The target is the FAD assembly factor SdhE from Gammaproteobacteria: MKNLQEKRQRLRWQCRRGMLELDLILQAFFDKNYLTLVPNDQDLFEQLLTYSDQELYSYLIKRQPMTDRAMQALMERISCGG

The starting antibody Fv, with its heavy and light chains each numbered sequentially: VH: EVKLVESGGGLVQPGGSLTLSCATSGFTFSDSSMYWVRQTPEKRLEWVAYIFNLLGYIYYSDAVKGRFTISRDNAKNTLFLQMSRLKSEDTAVYYCARLEEYSLDYWGQGTSVTVSS VL: DVVMTQTPLSLPVSLGDQASISCRSSQSFVFSNGNTDLHWYLQKPGQSPKLLIYKVSDRASGVPDRFSGSGSGTDFTLKISRVEAEDLGVYFCSQRQPGVSITFGGGTKLEIK

Folding the sequences together gives this model.
């Protein structure tokens, strides 16, 4: 689907944050897992990419907990390599 | 207080081997990415190796690929650089440095490696 | 290959002078957030490099406001409004390519006339 291909390209570009650790883990997780995630988890990943770089660094690299249980679970999957 | 302390430098002959250590304290080492960076006698700074803290990804500069091995022991908060088949071009002061977000925010004091016949 | 060119190689000054150091990159890198990966380090005599400025213009902790960074694209400048003795040493710019490679400039030595 042309629309899905354009969306996938845009999301992959959004994984490039400029913080090296974020770039590496977000791109690796996206490439390995995004297309096989259930739709609700795909929506969570897209929502995750709207977070600031500082928020993502805090949650993914520094492992700070967050109150949203579904997002916390996704963050943990990304931090553990997928 | 963040501290990085390199050790293990010395004088070696070409073709020799040497292992550098970087003892760390004052931060959560297991959460951090680390670089080895060297400063040549001409004072040029060159990256040598990188280790990604969460997934164990390892990268080397072209100058050292196949000869150097970066590793870490998270239980001991220690970074290592195993160097083999050393060349005169490897003569430098070797620093370990922490990558924090965008930049190398803390560097050790360095350990000197001299490769000479 | 990214090449980082610093000018001048040596900058003799009197204490209290304004100083300006240039860094030119052969390539420009802008991330999805619009930031540019350009940093400055100071290596004082007998010491290791220390982070001075990151992301073009952000001062590292404890760096006095007499240091300022600016620039965009491929051309960047570090300014010192009034040089003090503690500012003497070698200044390096750096840029990280997409990926892990870091390129450093050749250095600018700030020294007394």
């Amino acid at each position: 689907m042309k629309n899905l291909q354009e969306k996938r390209q845009r999301l992959r570009w959004q994984c490039r944050r400029g913080m090296l650790e974020l770039d590496l883990i977000l791109q690796a997780f996206f490439d390995k897992n995004y297309l096989t995630l259930v739709p609700n988890d795909q929506d969570l990943f897209e929502q995750l990419l709207t977070y600031s770089d500082q928020e993502l660094y805090s949650y993914l690299i520094k492992r700070q907990p967050m109150t949203d249980r579904a997002m916390q679970a996704l963050m943990e999957r990304i931090s553990c390599g997928g | 207080e963040v501290k990085l302390v390199e050790s293990g430098g010395g004088l070696v002959q070409p073709g020799g081997s040497l292992t550098l250590s970087c003892a760390t304290s004052g931060f959560t080492f297991s959460d951090s990415s680390m670089y080895w960076v060297r400063q040549t006698p001409e004072k040029r700074l060159e990256w040598v190796a990188y280790i990604f803290n969460l997934l164990g990804y390892i990268y080397y500069s072209d100058a050292v690929k196949g000869r150097f091995t970066i590793s870490r022991d998270n239980a001991k908060n220690t970074l290592f650089l195993q160097m083999s088949r050393l060349k005169s071009e490897d003569t430098a002061v070797y620093y370990c440095a922490r990558l924090e977000e965008y930049s190398l925010d803390y560097w050790g004091q360095g350990t000197s490696v001299t490769v000479s016949s | 290959d990214v090449v980082m060119t610093q000018t001048p190689l040596s900058l003799p000054v009197s204490l209290g002078d304004q100083a300006s150091i240039s860094c030119r990159s052969s390539q420009s890198f802008v991330f999805s957030n619009g930031n540019t990966d350009l940093h400055w380090y100071l290596q004082k005599p007998g010491q290791s490099p220390k982070l001075l400025i990151y992301k073009v213009s952000d001062r590292a902790s404890g760096v006095p406001d007499r240091f300022s960074g600016s620039g965009s694209g491929t051309d960047f400048t570090l300014k010192i409004s009034r040089v003090e003795a503690e500012d003497l040493g070698v200044y390096f710019c750096s840029q990280r390519q997409p990926g892990v490679s870091i390129t450093f400039g050749g250095g600018t030595k700030l020294e007394i006339k």

All structures and effects described here are computed with a structural model and remain unverified by experiment.

Light Phe31 lies against the target's Arg17 and Gly18. What happens when F31D replaces its ring with a small acid?

Prediction: The replacement is harmless but brings no gain, and Phe31 stays. The aspartate touches target Arg16, Arg17 and Gly18 without forming a salt bridge. Elsewhere, heavy Asp31 pairs with target Lys62, while heavy Glu101 loses touch with target Tyr57. The ring appears dispensable.

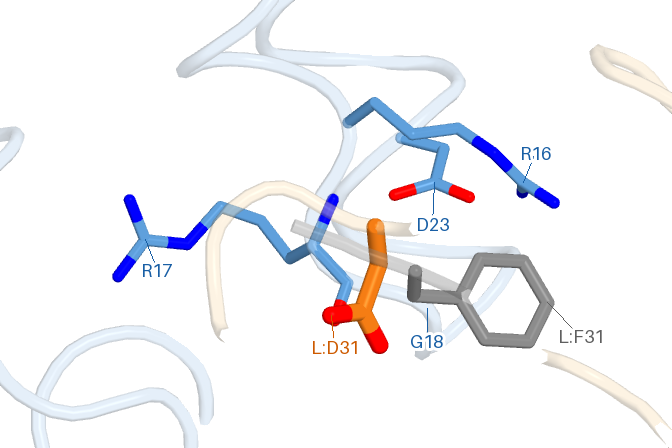
Light F31D beside target Arg16, Arg17, Gly18 and Asp23, with the old side chain gray, the new one orange and target residues blue. Throughout, dashed lines are the polar contacts of just the one model drawn; a bond that most other predictions lack is treated as absent in the text.

Heavy Tyr59 rests on Leu24, in a target helix. How does the design respond to the positive charge of Y59R?

Prediction: Binding is essentially unchanged, so the tyrosine is kept. Arginine finds no lasting contact with the target, which suggests that this position contributes little in the starting design.

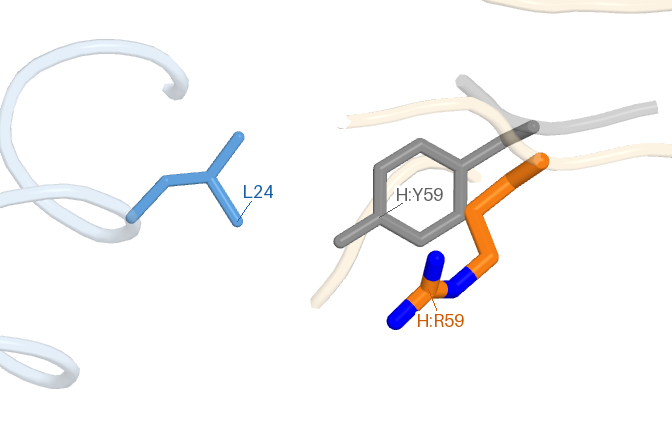
Heavy Y59R with target Leu24.

Back at light Phe31, next to target Arg17 and Gly18, what does the larger ring of F31W do?

Prediction: This variant binds worse and is dropped. The model cannot place it on the target with confidence, so its contacts are unknown. Tryptophan may be too bulky to fit against this target loop.

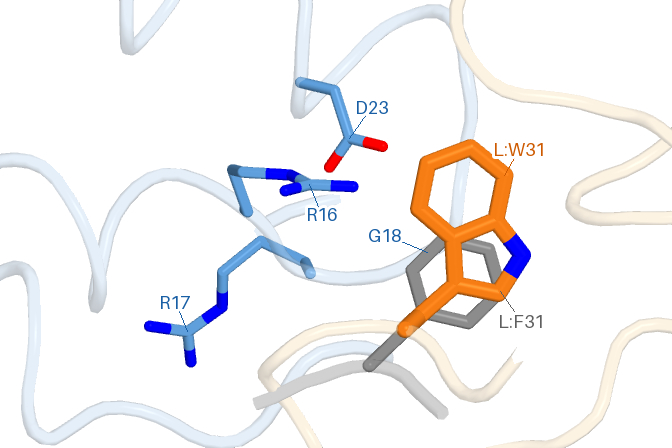
Light F31W laid onto the earlier design's pose, with target Arg16, Arg17, Gly18 and Asp23.

Heavy Leu54 meets the hydrophobic side chains of target Ile25 and Ile61. What follows from L54T, which makes it shorter and more polar?

Prediction: The change is harmless, and the working design stays as it is. Threonine makes no consistent contact with the target, so the leucine's packing seems to be worth little.

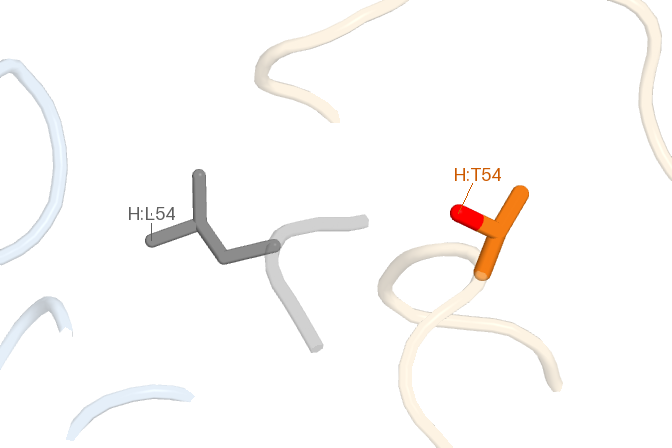
Heavy L54T, with the old binder laid onto the new pose and no target residue close enough to draw.

F31A cuts light Phe31, the neighbor of target Arg17 and Gly18, down to a methyl group. How does that compare with the ring?

Prediction: The two bind about equally, and phenylalanine remains. Alanine touches only Arg17. With aspartate and alanine tolerated and tryptophan harmful, the position appears to set an upper limit on size without needing to be filled.

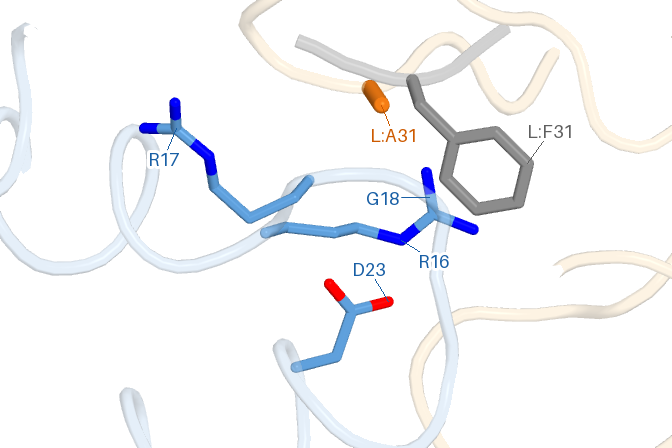
Light F31A with target Arg16, Arg17, Gly18 and Asp23.

Heavy Tyr57, in CDR-H2, only grazes target Ala28. What is the effect of Y57W?

Prediction: The replacement is helpful, and this variant becomes the working design. Tryptophan lies against both Leu24 and Ala28 of the target. Among other changes, light Val100 also reaches Leu24, and light Arg96 forms a salt bridge with target Asp23. The broader ring probably covers a hydrophobic face of the helix that tyrosine scarcely reached.

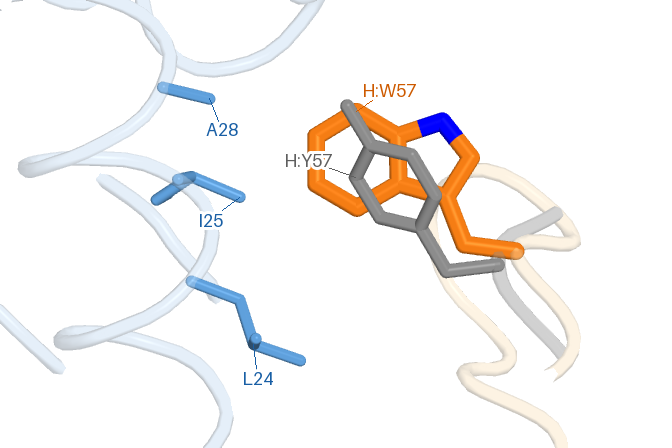
Heavy Y57W with target Leu24, Ile25 and Ala28.

Heavy Tyr102, in CDR-H3, sits against target Gly18 and Met19. What comes of exchanging it for arginine with Y102R?

Prediction: Binding is reduced, and the tyrosine stays. Arginine still touches both residues and even adds a salt bridge to target Asp53. A flat ring likely fits the glycine backbone and the methionine better than a flexible, charged chain does, and the new charge pair does not make up the difference.

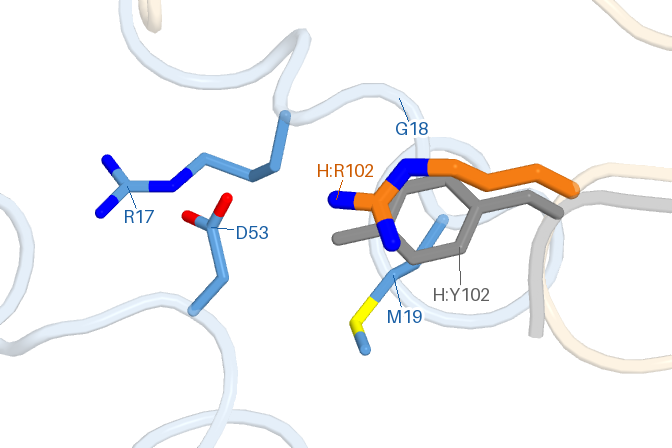
Heavy Y102R with target Arg17, Gly18, Met19 and Asp53.

Heavy Tyr59 touches target Leu24, and light Pro98 touches target Arg16. How do heavy Y59K and light P98Y fare together?

Prediction: The variant is a weaker binder and is set aside. The lysine has no stable contact, and the new tyrosine only brushes Arg16. Light Ser32 also loses its hydrogen bonds to the backbone of target Gln14 and Arg16. Since arginine was tolerated at heavy 59, losing the rigid proline is a plausible cause, but the two effects cannot be separated.

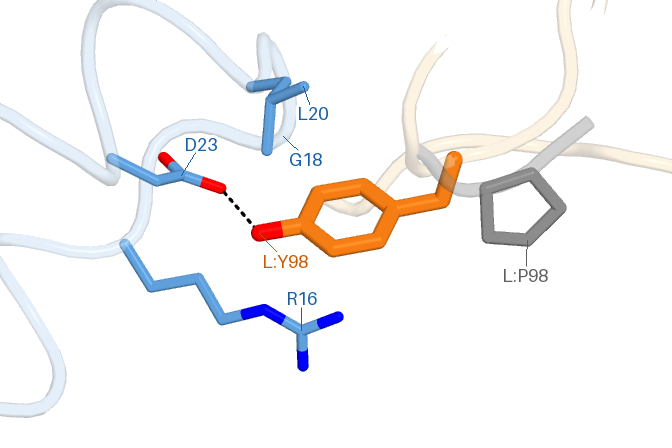
Light P98Y, with the old binder laid onto the new pose, near target Arg16, Gly18, Leu20 and Asp23.

Heavy Ser103 follows Tyr102 in CDR-H3 and has no lasting contact with the target. What does S103D do?

Prediction: Binding is improved, and the aspartate joins Trp57 in the working design. It makes no lasting target contact either, so the contacts do not explain the gain. An effect on the shape of the loop or on overall charge is possible.

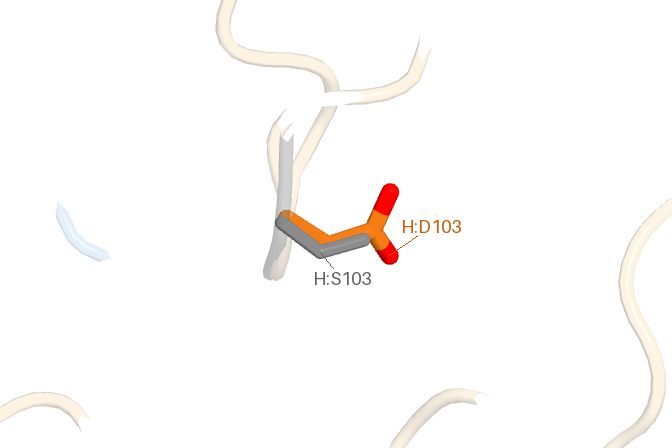
Heavy S103D, with no target residue close enough to draw.

Light Arg96 hydrogen-bonds to the backbone of target Gly18, leans on Leu20 and pairs with Asp23. What happens with tryptophan in its place, R96W?

Prediction: The replacement is harmless, though it is not adopted. Tryptophan keeps the Leu20 contact and gives up the polar ones, while heavy Trp57 loses a contact with target Ile25. Covering Leu20 may be what counts here, since polar bonds often do little more than repay the cost of shedding water.

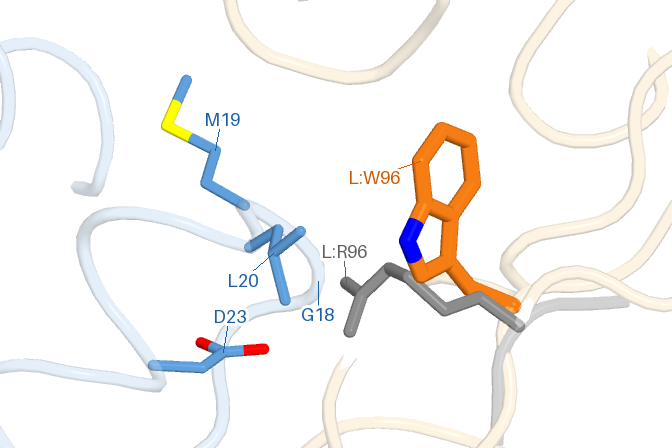
Light R96W with target Gly18, Met19, Leu20 and Asp23.

What if Y102A removes the ring of heavy Tyr102 from its place against target Gly18 and Met19?

Prediction: This is harmful, and Tyr102 is retained. Alanine hardly reaches Gly18 and loses Met19, and neighboring heavy Glu101 comes away from target Tyr57. The ring probably supplies useful packing and may also steady its own loop.

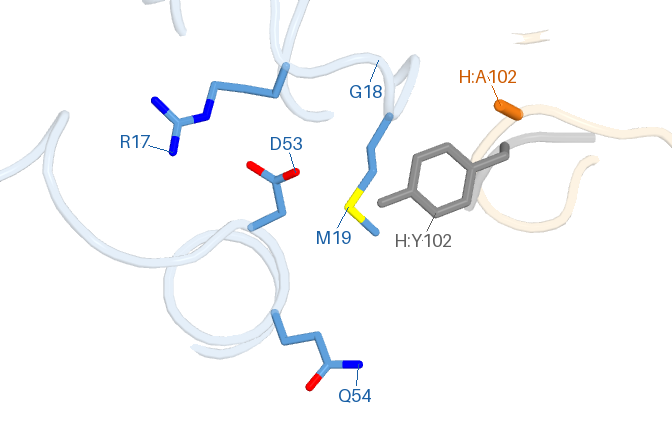
Heavy Y102A with target Arg17, Gly18, Met19, Asp53 and Gln54.

Heavy Tyr102, still against target Gly18 and Met19, now has Asp103 beside it. How does Y102R behave in this setting?

Prediction: The variant binds worse and is discarded. This time arginine holds no consistent target contact. Heavy Glu101 loses target Tyr57, and the hydrogen bond to the target's Gly18 backbone passes from light Arg96 to light Lys55. All the results at this position point to a preference for the aromatic ring.

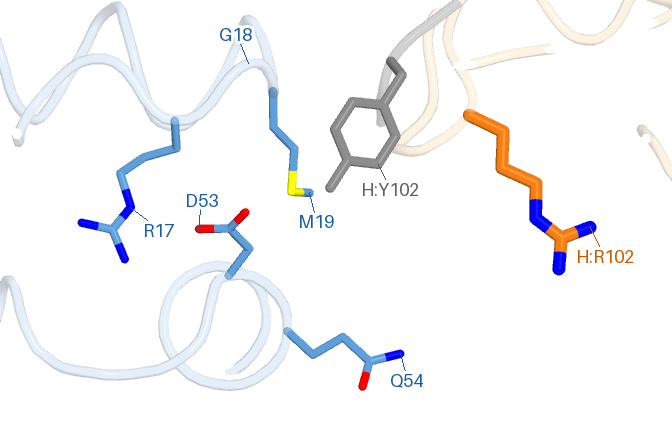
Heavy Y102R with target Arg17, Gly18, Met19, Asp53 and Gln54.

In the working design, heavy Trp57 spans target Leu24, Ile25 and Ala28. What is the result of W57R, another large side chain?

Prediction: The variant is a much weaker binder, so tryptophan stays. Arginine only skims Leu24 and Ala28. These nonpolar residues offer its charge no partner, and the order of tryptophan, tyrosine, then arginine suggests that broad hydrophobic coverage matters more than length.

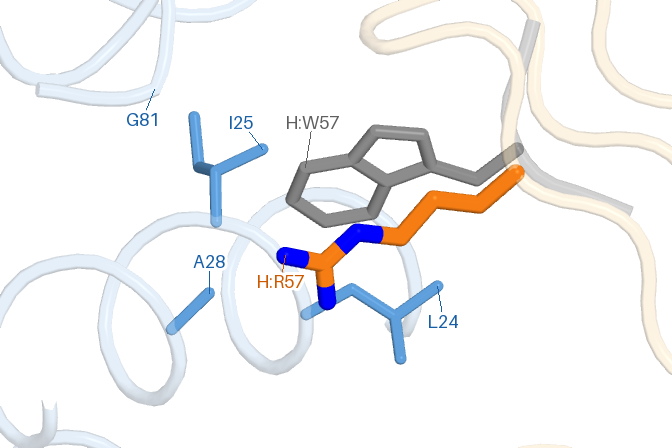
Heavy W57R with target Leu24, Ile25, Ala28 and Gly81.

Heavy Tyr59 contacts target Leu24, while light Asn33 hydrogen-bonds to target Asp53 and the backbone of Arg17. What do heavy Y59M and light N33K do in combination?

Prediction: Binding is reduced, and neither is kept. Methionine makes no lasting contact. Lysine loses the asparagine's hydrogen bonds and sits near the like charge of Arg17, while several contacts shift elsewhere. Repulsion could contribute, although the paired replacements leave the cause uncertain.

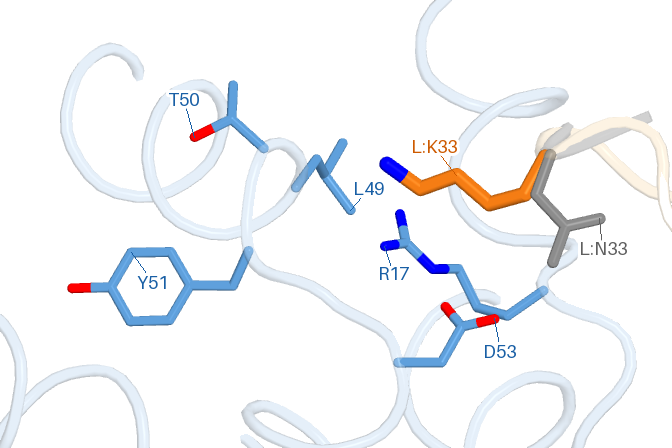
Light N33K with target Arg17, Leu49, Thr50, Tyr51 and Asp53.

Heavy Tyr35 lies against target Leu20, and heavy Tyr59 against Leu24. What happens when Y35N and Y59K replace both rings?

Prediction: The pair is very harmful and is rejected. No reliable bound arrangement emerges, so new contacts cannot be described. Removing aromatic cover from both leucines may undermine the hydrophobic part of the interface, but neither replacement is tested alone.

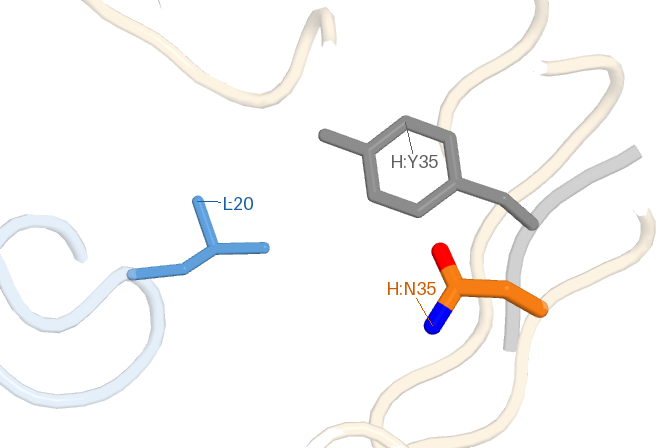
Heavy Y35N with target Leu20.

Heavy Leu55 touches target Cys80, and light Gly99 lies just within reach of target Leu20. How does the variant with heavy L55K and light G99T compare?

Prediction: It binds worse, leaving the working design unaltered. Lysine makes no stable contact, and threonine touches Leu20 as faintly as glycine did. Target Ile61 trades heavy Leu54 for heavy Phe52. The cost might come from the lost hydrophobic contact, from restricting a flexible glycine in CDR-L3, or from both.

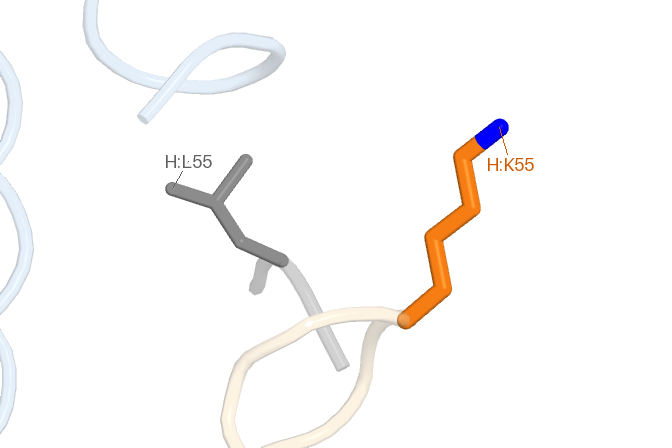
Heavy L55K, with the old binder laid onto the new pose and no target residue close enough to draw.

Heavy Leu54 now contacts target Ile25, Ile61 and Arg63. Light Ser32 touches target Trp13 and Gln14 and hydrogen-bonds to the backbone of Arg16. What do heavy L54R and light S32Y bring together?

Prediction: The variant is a stronger binder, and both replacements enter the working design. Tyrosine lies against Trp13, Gln14 and Arg17, hydrogen-bonds to Gln14 and keeps the backbone-to-backbone bond with Arg16. The new arginine rests on Arg63 despite their like charges. Elsewhere, heavy Glu100 gains bonds to target Tyr57 and Lys62, while light Asn33 loses its bond to Arg17. The tyrosine's wider contact is an appealing explanation, but neither replacement can be credited alone.

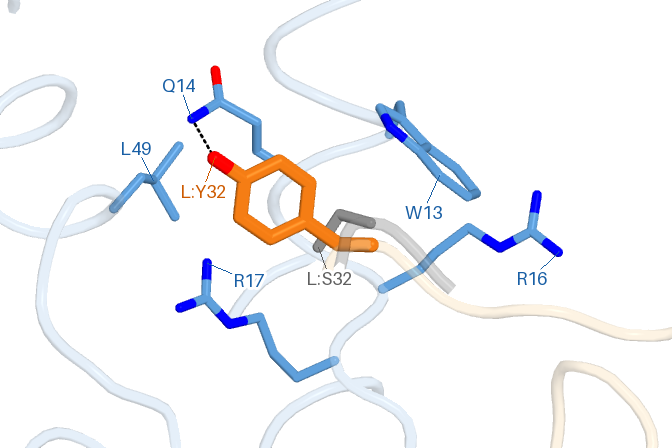
Light S32Y with target Trp13, Gln14, Arg16, Arg17 and Leu49.

Light Phe29, in CDR-L1, has no consistent contact with the target. What does an acid do here, in F29D?

Prediction: The replacement is harmful and is not carried forward. Aspartate forms a salt bridge with target Arg16, but light Asp37 loses contact with target Gly18. The phenylalanine may support the shape of its own loop, a role that a surface charge pair would not replace.

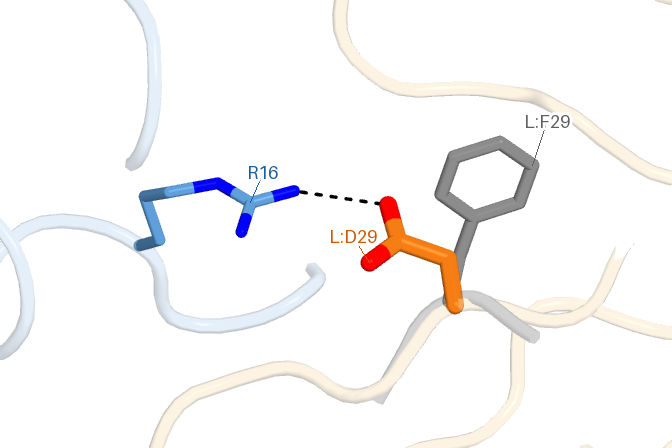
Light F29D with target Arg16.

The best design overall carries heavy L54R, Y57W and S103D together with light S32Y. Its interface is modelled with confidence, and it is predicted to bind far better than the starting antibody.

Its sequence is: VH: EVKLVESGGGLVQPGGSLTLSCATSGFTFSDSSMYWVRQTPEKRLEWVAYIFNRLGWIYYSDAVKGRFTISRDNAKNTLFLQMSRLKSEDTAVYYCARLEEYDLDYWGQGTSVTVSS VL: DVVMTQTPLSLPVSLGDQASISCRSSQSFVFYNGNTDLHWYLQKPGQSPKLLIYKVSDRASGVPDRFSGSGSGTDFTLKISRVEAEDLGVYFCSQRQPGVSITFGGGTKLEIK

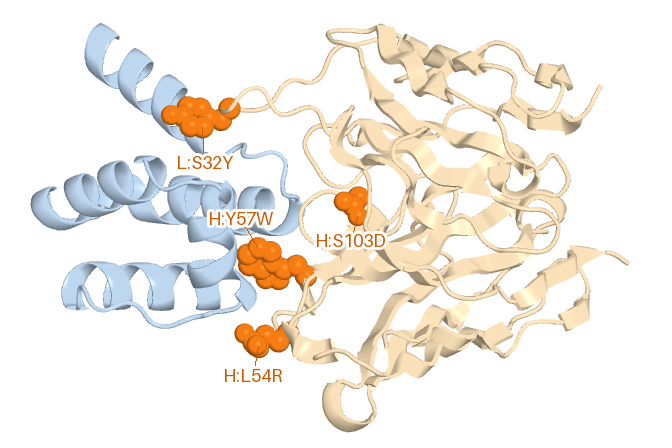
The final complex, with the target pale blue, the binder pale orange and the side chains that differ from the start as orange spheres.

For this target, the predictions favor broad hydrophobic cover over the helix bearing Leu20, Leu24, Ile25 and Ala28. Tryptophan at heavy 57 is the clearest example, with heavy Tyr35, Tyr50 and Phe52 lining the same surface. Light 96 can cover Leu20 with either arginine or tryptophan.

On the target loop from Arg16 to Met19, they favor tyrosine at heavy 102 and nothing larger than phenylalanine at light 31. Tyrosine at light 32 is favored together with arginine at heavy 54, and aspartate at heavy 103 helps without a direct contact. Polar partners complete the modelled interface: heavy Ser33 for target Glu21, heavy Glu100 for Lys62, heavy Glu101 for Gln54, and light Asn33 and Asn35 for Asp53.

The predictions argue against arginine at heavy 57 or 102, alanine at heavy 102 and tryptophan at light 31. Paired variants suggest, less firmly, leaving heavy Tyr35 and Leu55 and light Asn33, Pro98 and Gly99 in place. They also discourage trading an aromatic ring for a salt bridge, which reduces predicted binding at both heavy 102 and light 29.